Fitting a nanobody to a Pseudomonas thioredoxin family protein

How does a binder cover a surface that is acidic in one place and oily right beside it? Carboxylates are costly to strip of water unless they find new partners, while nonpolar side chains call for a close fit. That was the problem posed to a nanobody by this site on a thioredoxin family protein from Pseudomonas. All structures here were computed, and each verdict on binding is a prediction from a modelled interface, not a measurement.

The target sequence: MSLRPVTRLDQLQALLDDCTRQRPAMVMVGSASCPPCCTMHPGVARLGSQHPQVDFHYFNVDLFEDHPQEPALTLLFQSLSLHYLPSHILLPVAGPNLVVCATSITRLIDALTEHHILRRAPFHARRPDHRLLQRHRPRPRRQLQVRRLRRVGDRAQGR

The starting nanobody: QVQLVESGGGVVQPGRSLRLSCAASGSLSGVYKIGWYRQAPGKQRELVASIRTLFGLPNYADSVKGRFTISRDNSKNTMYLQMNSLKPEDTAVYYCYARDINESGGDPDASTTYWGQGTQVTVSS

The two are predicted to dock like this:
Amino acid sequence: MSLRPVTRLDQLQALLDDCTRQRPAMVMVGSASCPPCCTMHPGVARLGSQHPQVDFHYFNVDLFEDHPQEPALTLLFQSLSLHYLPSHILLPVAGPNLVVCATSITRLIDALTEHHILRRAPFHARRPDHRLLQRHRPRPRRQLQVRRLRRVGDRAQGR
Amino acid sequence: QVQLVESGGGVVQPGRSLRLSCAASGSLSGVYKIGWYRQAPGKQRELVASIRTLFGLPNYADSVKGRFTISRDNSKNTMYLQMNSLKPEDTAVYYCYARDINESGGDPDASTTYWGQGTQVTVSS
């Protein structure tokens, strides 16, 4: 529906390893014991309803409490440098997967737009930004943590 | 190896509070979960509370939610269980535990659980 559940580790790995996706996607990683996750979840679900061209998923780490694959999930998150909740794994059609640690919907939307998951709003609906050409320049440090992920299977199908 | 030493058990009246401590030492880099189990006489050992170390997420058994709080002091490698509004049903030996990622290639068991010696908590009028 608005957020598709990902409940198994092999499902998550399949999403990360997909080199042929034709639709951009995102996986929100969260927990019911994480207040920022709970606060943010309804807004992310609304984004999923508002953008049917994008596949929005939710991965609930609580399902792995005392699960035999809990150590494997821990190692996967370490390899992704996914250290905070909520985290969002961005899965663009082209280019590498990325992990962002956005705790507000506004910042998440900005990240999704910058990385071609969402389309830019019409020009008159955007805030004026006379620094469009310098947008990647004078940020002393990013307000979002963005990390490139290597795709598995890059030698296949010319992608 | 992980070594765990509990302290803070004792005898208290119902409605009172007690705070347990668990000091951890040894090779801690692979520890991904820490917490408390308890075992009452004639009962199976049961989870009380835990923390996943990667995210700091607490988890509580339903019987203790709202009364017990688990926490960590990262500078001392010490975990605490604050037990408020104690009931006779909370009487048990409380065990600190830690789970470690085991990298023994080919082994289907991917983790090891370490236990403390236990500390007695008795709630009686």
């Amino acid at each position: 529906m608005s957020l598709r559940p990902v409940t198994r580790l092999d499902q998550l790995q399949a999403l990360l390893d997909d080199c042929t996706r034709q639709r951009p996607a995102m996986v929100m990683v969260g927990s019911a014991s994480c207040p920022p996750c709970c606060t943010m979840h309804p807004g992310v679900a609304r984004l999923g309803s508002q953008h049917p061209q994008v596949d929005f998923h939710y991965f609930n780490v609580d399902l792995f409490e005392d699960h035999p694959q809990e150590p494997a999930l821990t190692l996967l998150f370490q390899s992704l440098s996914l250290h905070y909740l909520p985290s969002h794994i961005l899965l663009p059609v082209a280019g590498p997967n990325l992990v962002v640690c956005a705790t507000s919907i506004t910042r998440l939307i900005d990240a999704l737009t910058e990385h071609h998951i969402l389309r830019r709003a019409p020009f008159h609906a955007r805030r004026p930004d006379h620094r469009l050409l310098q947008r990647h320049r004078p940020r002393p440090r990013r307000q979002l943590q963005v990390r490139r992920l290597r795709r598995v299977g890059d030698r296949a199908q010319g992608r | 190896q992980v070594q765990l030493v509990e302290s803070g058990g004792g005898v208290v009246q119902p409605g009172r509070s007690l705070r347990l401590s668990c000091a951890a030492s040894g090779s801690l880099s692979g520890v991904y979960k820490i917490g408390w189990y308890r075992q009452a006489p004639g009962k199976q050992r049961e989870l009380v509370a835990s923390i996943r170390t990667l995210f700091g997420l607490p988890n509580y058994a339903d019987s203790v939610k709202g009364r017990f709080t688990i926490s960590r002091d990262n500078s001392k490698n010490t975990m605490y269980l604050q037990m408020n509004s104690l009931k006779p049903e909370d009487t048990a030996v409380y065990y600190c535990y830690a789970r470690d990622i085991n990298e023994s290639g080919g082994d289907p068991d991917a983790s090891t659980t370490y236990w403390g010696q236990g500390t007695q908590v008795t709630v009686s009028s």

Numbering runs sequentially along each chain, without an antibody scheme. In the starting model, the binder's Lys33, Arg52 and Arg99 faced the target's acidic cluster of Glu65, Asp66 and Glu70. From CDR2, Leu54, Phe55 and Leu57 covered a target patch around Phe77 and Leu85, while the binder's Tyr32 and Ile101 lay along the target helix bearing Pro71, Thr74 and Leu75. Each trial edited the best design so far, the template, and was judged against it.

With threonine in place of Ser50, the predicted affinity of the binder for the target stayed about where it was. This CDR2 serine had only grazed the target's Glu65, whereas threonine formed a hydrogen bond to it. Such a bond replaces one with water, which may explain why it brought no clear gain. The edit was not kept.

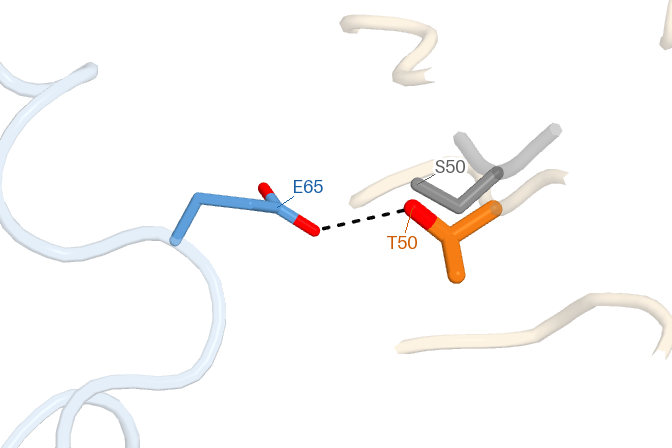
Threonine (orange) in place of Ser50 (gray), with the target's Glu65 (blue). In every panel, a dashed line is a polar contact in that particular model; the description keeps to bonds found in a majority of the models.

For isoleucine in place of Lys33, the computed call was far worse. From CDR1, the lysine had formed salt bridges with the target's Glu65, Asp66 and Glu70. The variant could not be placed reliably on the target, so its contacts were unknown, but a short hydrocarbon presumably left those acids uncompensated. Lysine stayed.

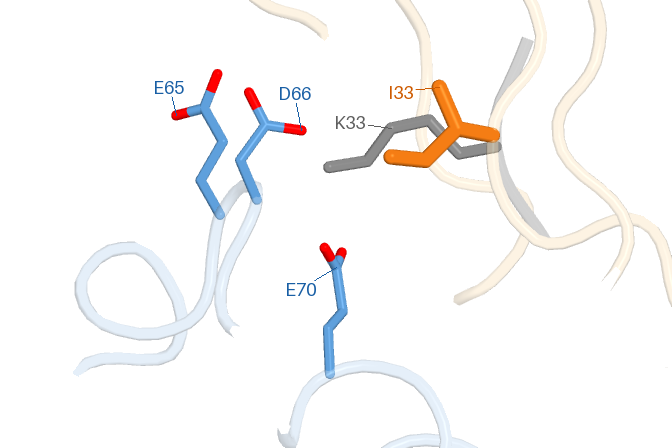
Isoleucine in place of Lys33, with the target's Glu65, Asp66 and Glu70.

With phenylalanine in place of Tyr32 and isoleucine in place of Ser111, the binder's modelled hold on the target was essentially unchanged. Phenylalanine lay against the target's Glu70, Pro71 and Thr74 as tyrosine had, suggesting that the hydroxyl mattered little. In CDR3, Ile111 reached the target's Pro71 where serine had made no lasting contact, and Pro108 settled against the target's Ala72. Despite the added packing, the template stood.

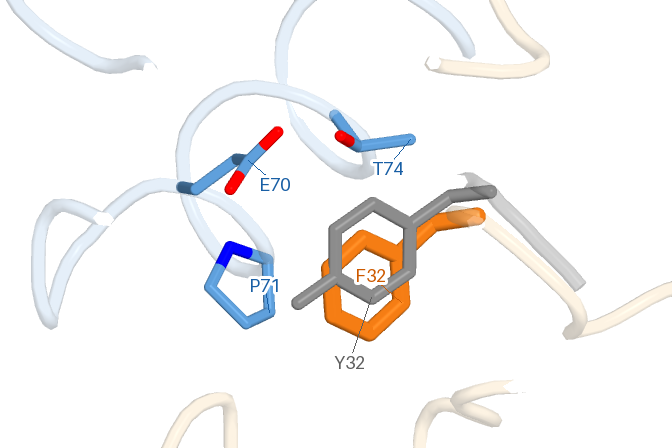
Phenylalanine in place of Tyr32, with the target's Glu70, Pro71 and Thr74.

With phenylalanine in place of Tyr32 again, now alongside tyrosine in place of Ser50, the predicted affinity fell. Phe32 kept the old ring's contacts. Tyr50 pressed against the target's Glu65 and hydrogen-bonded to it, but the binder's Arg52 lost its salt bridge to that same glutamate. The bulky newcomer may have displaced a better partner, although it was never tried alone. Both edits were dropped.

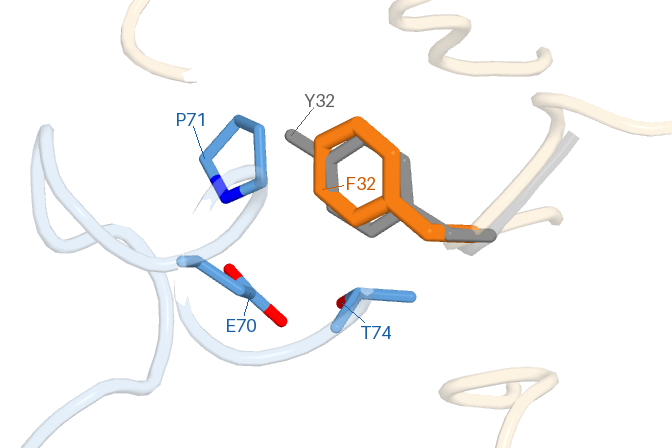
The edit at position 32, phenylalanine in place of tyrosine, with the target's Glu70, Pro71 and Thr74.

Threonine in place of Leu54 drew a computed call of no real difference. Leucine had rested on the target's Thr74 and Phe77, while the smaller threonine merely brushed Thr74, Leu82 and His83. The leucine's packing apparently contributed little, but it remained in the template.

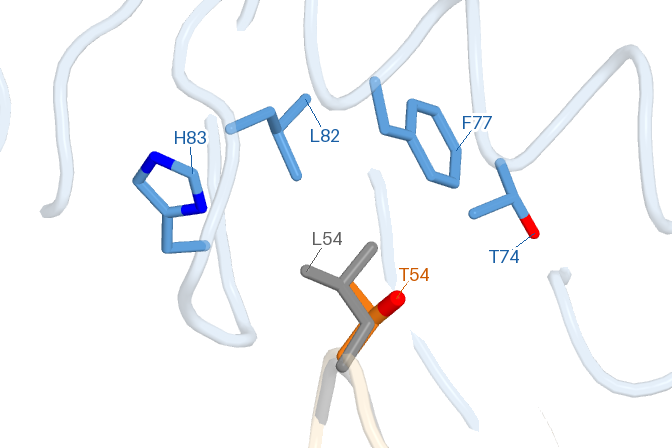
Threonine in place of Leu54, with the target's Thr74, Phe77, Leu82 and His83.

With isoleucine in place of Leu57, the predicted hold was about the same. Either isomer leaned on the target's Leu85, so this nonpolar contact seemed indifferent to where the side chain branched. Leucine was retained.

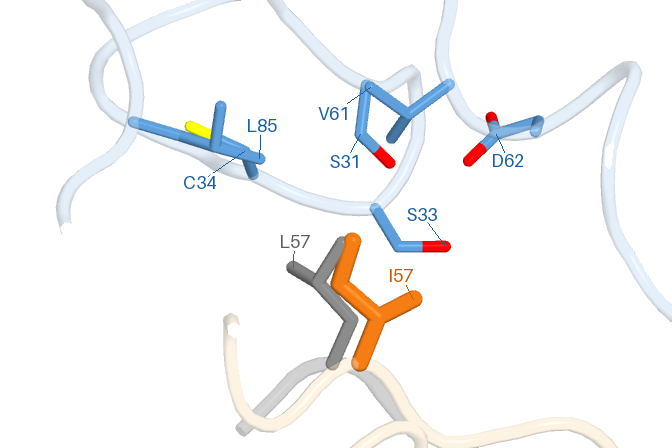
Isoleucine in place of Leu57, with target residues including Ser31, Val61 and Leu85.

With threonine in place of Tyr32 and serine in place of Arg52, the expected affinity fell steeply, and no trustworthy arrangement of the complex emerged. Arg52 had paired with the target's Glu65 and Glu70 and hydrogen-bonded to the backbone of its Val61, while Tyr32 had covered the helix. Small hydroxyl side chains probably could not do these jobs, though the damage could not be apportioned. Neither was kept.

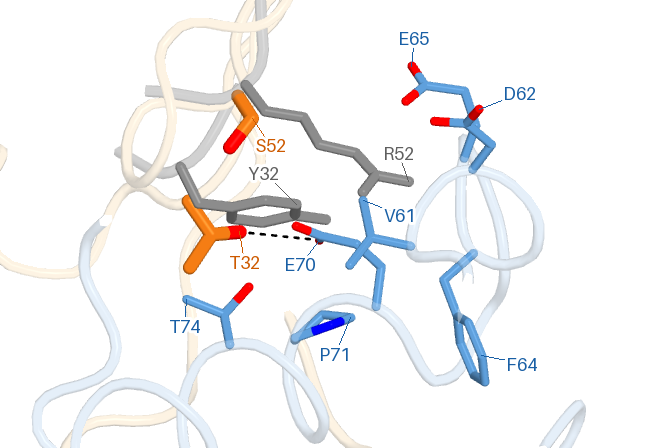
Serine in place of Arg52 and threonine in place of Tyr32, with target residues including Val61, Glu65, Glu70 and Pro71.

For isoleucine in place of Pro58, the computed call was better. Neither residue made sustained contact with the target, so contacts did not explain the gain. Proline restricts the backbone, and removing it may have let CDR2 sit more comfortably. This variant became the template.

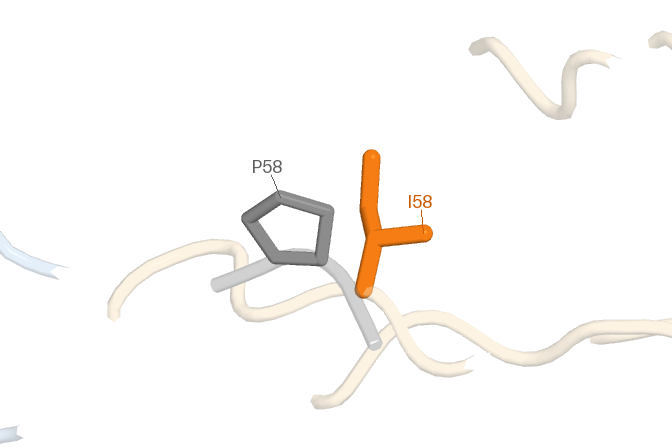
Isoleucine in place of Pro58, with no target residue near enough to draw.

With tyrosine in place of Leu54 and isoleucine in place of Pro108, the modelled hold hardly changed. In this template, leucine had packed against the target's Phe77. Tyrosine spread across the target's Thr74, Phe77, Gln78, Leu82 and His83, hydrogen-bonding to His83 and to the backbones of Phe77 and Leu82. Ile108, like the proline, only skimmed the target near Pro71. A richer set of contacts had brought no evident benefit, and both edits were set aside.

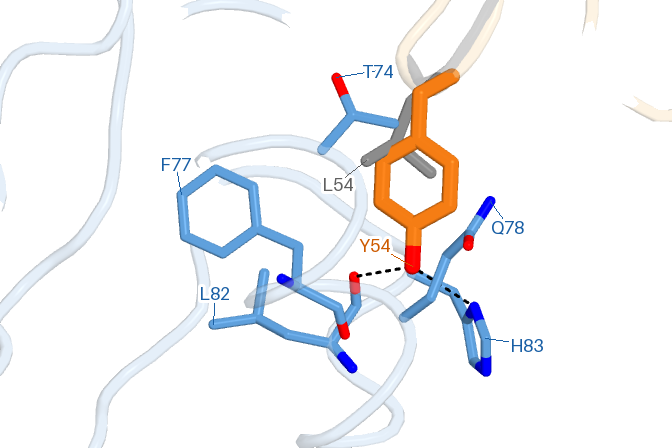
Tyrosine in place of Leu54, with the target's Thr74, Phe77, Gln78, Leu82 and His83.

With threonine in place of Arg52 and isoleucine in place of Leu54, the predicted affinity dropped. Thr52 scarcely reached the target's Glu70, giving up arginine's salt bridges and its bond to the Val61 backbone. Ile54 traded packing against the target's Phe77 for glancing contacts. Since position 54 had tolerated a similar loss earlier, the missing arginine was the likelier cause, though this trial did not isolate it. The template stood.

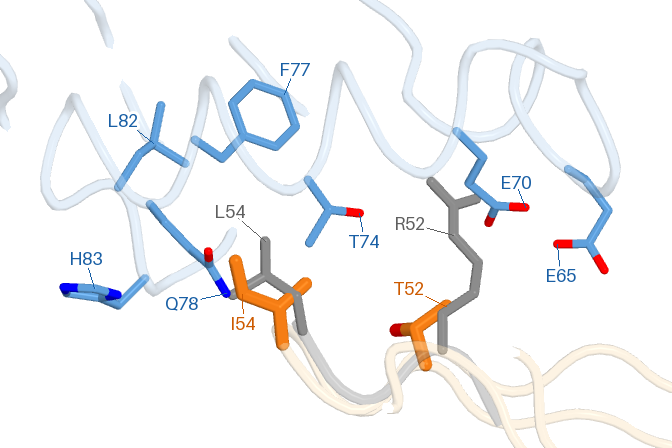
Threonine in place of Arg52 and isoleucine in place of Leu54, with target residues including Glu65, Glu70 and Phe77.

Aspartate in place of Asn102, together with asparagine in place of Asp109, drew a computed call of better. In effect, a negative charge moved along CDR3. Position 102 had no persistent target contact before or after, but Asn109 now lay against the target's Gln69, where aspartate had found no steady partner. A neutral amide plausibly approached this acidic surface more easily, although either edit might have contributed. Both entered the template.

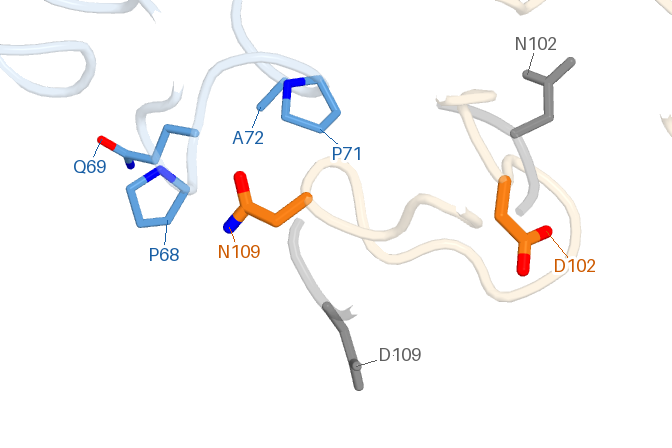
Asparagine in place of Asp109 and aspartate in place of Asn102, with the old binder overlaid on the new pose and the target's Pro68, Gln69, Pro71 and Ala72.

With asparagine in place of Gly30, the predicted hold tightened. Glycine had offered no stable contact, whereas the new CDR1 amide hydrogen-bonded to the target's Gln78. Meanwhile, the binder's Arg99 lost its salt bridge to the target's Asp66, which suggested that this particular charge pair was dispensable. Asn30 was carried forward.

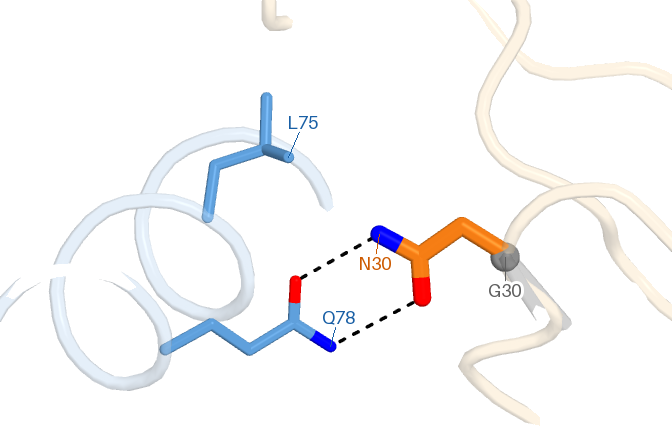
Asparagine in place of Gly30, with the target's Leu75 and Gln78.

With serine in place of Gly105, the computed affinity stayed roughly level. This CDR3 position did not engage the target steadily in either form, so the hydroxyl presumably had nothing to add. Glycine remained.

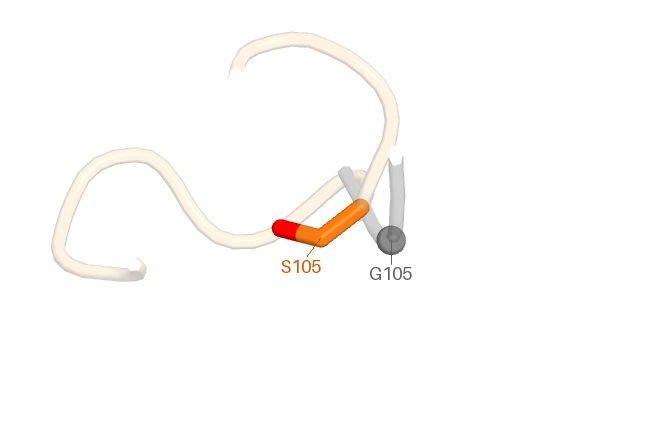
Serine in place of Gly105, with no target residue close enough to show.

For tyrosine in place of Arg52 with asparagine in place of Phe55, the predicted call was far worse, and the variant had no dependable placement. Tyrosine lacked the charge that had matched the target's Glu65 and Glu70. Asparagine lacked the broad nonpolar face that had covered the target's Phe77, Leu82, His83, Tyr84 and Leu85. Either loss, or both, could have been responsible, and the pair was discarded.

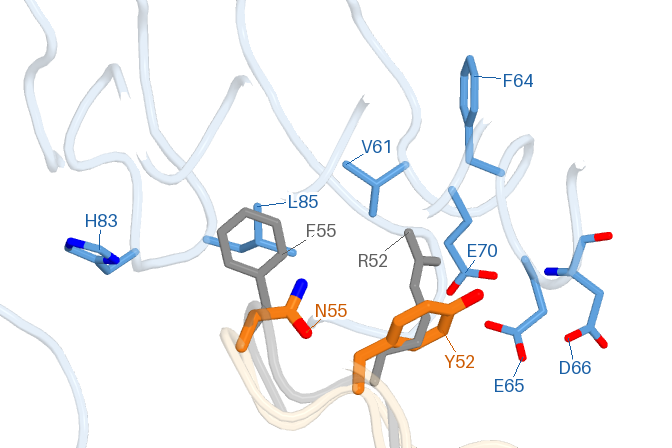
Asparagine in place of Phe55 and tyrosine in place of Arg52, overlaid on the earlier design's pose, with target residues including Glu65, Glu70, His83 and Leu85.

With arginine in place of Lys33, the modelled hold loosened. Arginine still paired with the target's Glu65 and Glu70 but missed Asp66, which the binder's Arg99 took up. Arg52 lost its salt bridge and packing with the target's Glu65, and Asn30 its bond to the target's Gln78. Charge alone seemed insufficient, perhaps because the larger guanidinium group crowded Arg52. Lysine was kept.

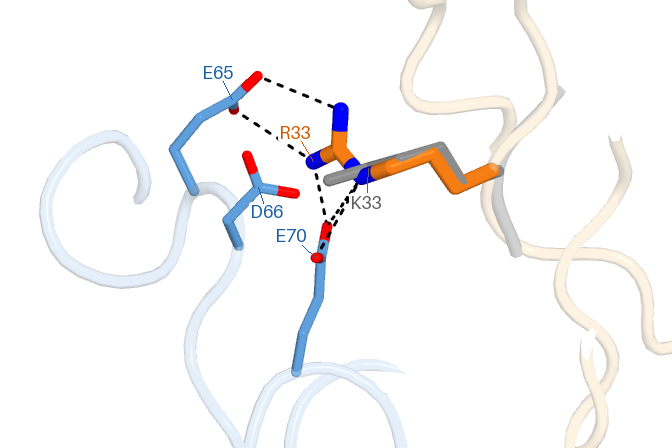
Arginine in place of Lys33, with the target's Glu65, Asp66 and Glu70.

With tryptophan in place of Tyr32, the predicted affinity fell sharply. The larger ring still met the target's Glu70 and Pro71, but no longer Thr74. Across the interface, the binder's Lys33 lost its bridge to Glu70, Arg52 its bridge to Glu65, and Asn30 its bond to Gln78. New contacts from the binder's Leu54, Asn59 and Arg99 did not compensate. The indole appeared to have shifted the whole fit, and tyrosine stayed.

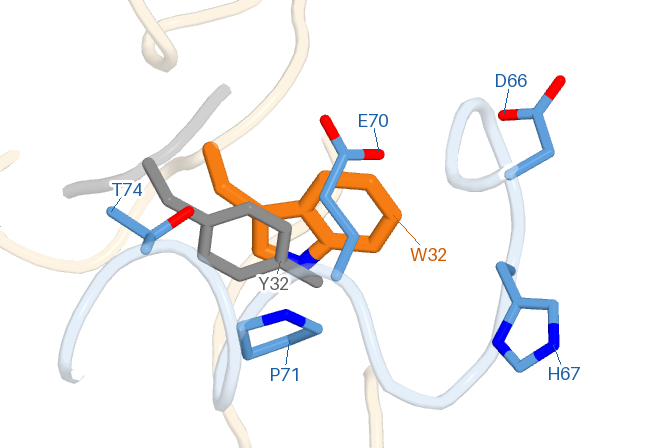
Tryptophan in place of Tyr32, with target residues including Glu70, Pro71 and Thr74.

Phenylalanine in place of Leu54 drew a computed call of worse. The ring kept leucine's contacts with the target's Thr74 and Phe77 and added Gln78, Leu82 and His83. Yet Tyr32 came away from the target's Thr74 and Asn30 lost its bond to the target's Gln78, while the binder's Arg99 bridge returned. The ring may have competed with CDR1 for the same surface, and it was not adopted.

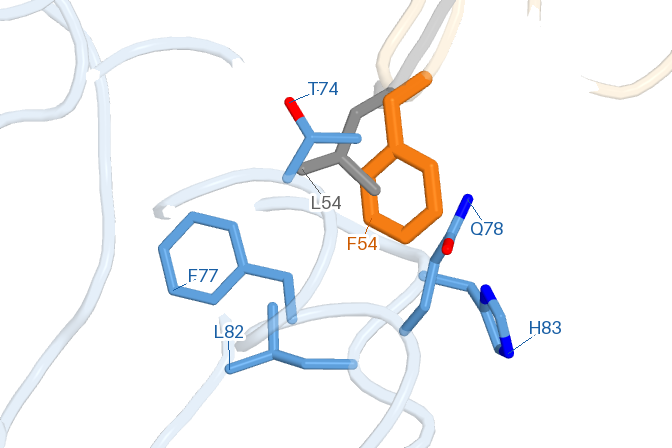
Phenylalanine in place of Leu54, with the target's Thr74, Phe77, Gln78, Leu82 and His83.

With serine in place of Asn109, the predicted hold loosened greatly. Packing against the target's Gln69 gave way to faint contacts with its Pro68, Gln69, Pro71 and Ala72. Again the binder's Asn30 bond vanished and its Arg99 bridge reappeared, and Asn59 packed against the target's Glu65 as Arg52 ceased to. Because serine is also neutral, asparagine's reach or amide group probably mattered beyond its lack of charge. Asn109 stayed.

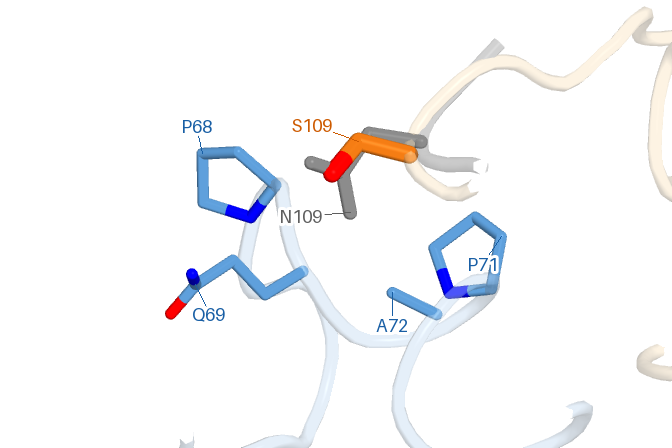
Serine in place of Asn109, with the target's Pro68, Gln69, Pro71 and Ala72.

The best design thus carried asparagine in place of Gly30, isoleucine in place of Pro58, aspartate in place of Asn102 and asparagine in place of Asp109. Its interface was modelled with confidence, and its predicted binding was far better than that of the starting nanobody.

The final sequence: QVQLVESGGGVVQPGRSLRLSCAASGSLSNVYKIGWYRQAPGKQRELVASIRTLFGLINYADSVKGRFTISRDNSKNTMYLQMNSLKPEDTAVYYCYARDIDESGGDPNASTTYWGQGTQVTVSS

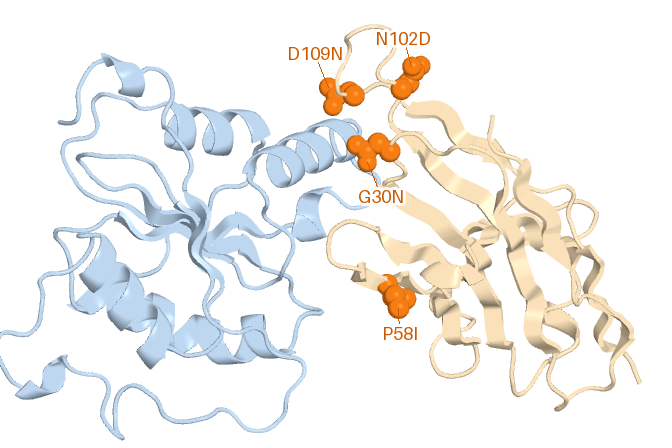
The final complex, with the target pale blue, the binder pale orange and side chains that differ from the start as orange spheres.

So what did this target want from a binder? The predictions favored lysine at binder position 33 and arginine at 52 against the acidic cluster, and a ring the size of tyrosine or phenylalanine at 32 against the helix. Phe55 and an aliphatic residue at 57 covered the nonpolar patch, although Phe55 was never edited alone. Around that core, the predictions favored asparagines at 30 and 109, facing the target's Gln78 and Gln69, and isoleucine over proline at 58.

They disfavored designs that lost the positive charge at binder position 33 or 52, exchanged Lys33 for arginine, or shortened Asn109 to serine. Extra bulk was no help either: tryptophan at 32 was very costly, tyrosine at 50 was suspect, and aromatic rings at 54 were at best neutral. Added contacts did not improve predicted binding when they came at the expense of the salt bridges from Lys33 and Arg52 or the hydrogen bond from Asn30.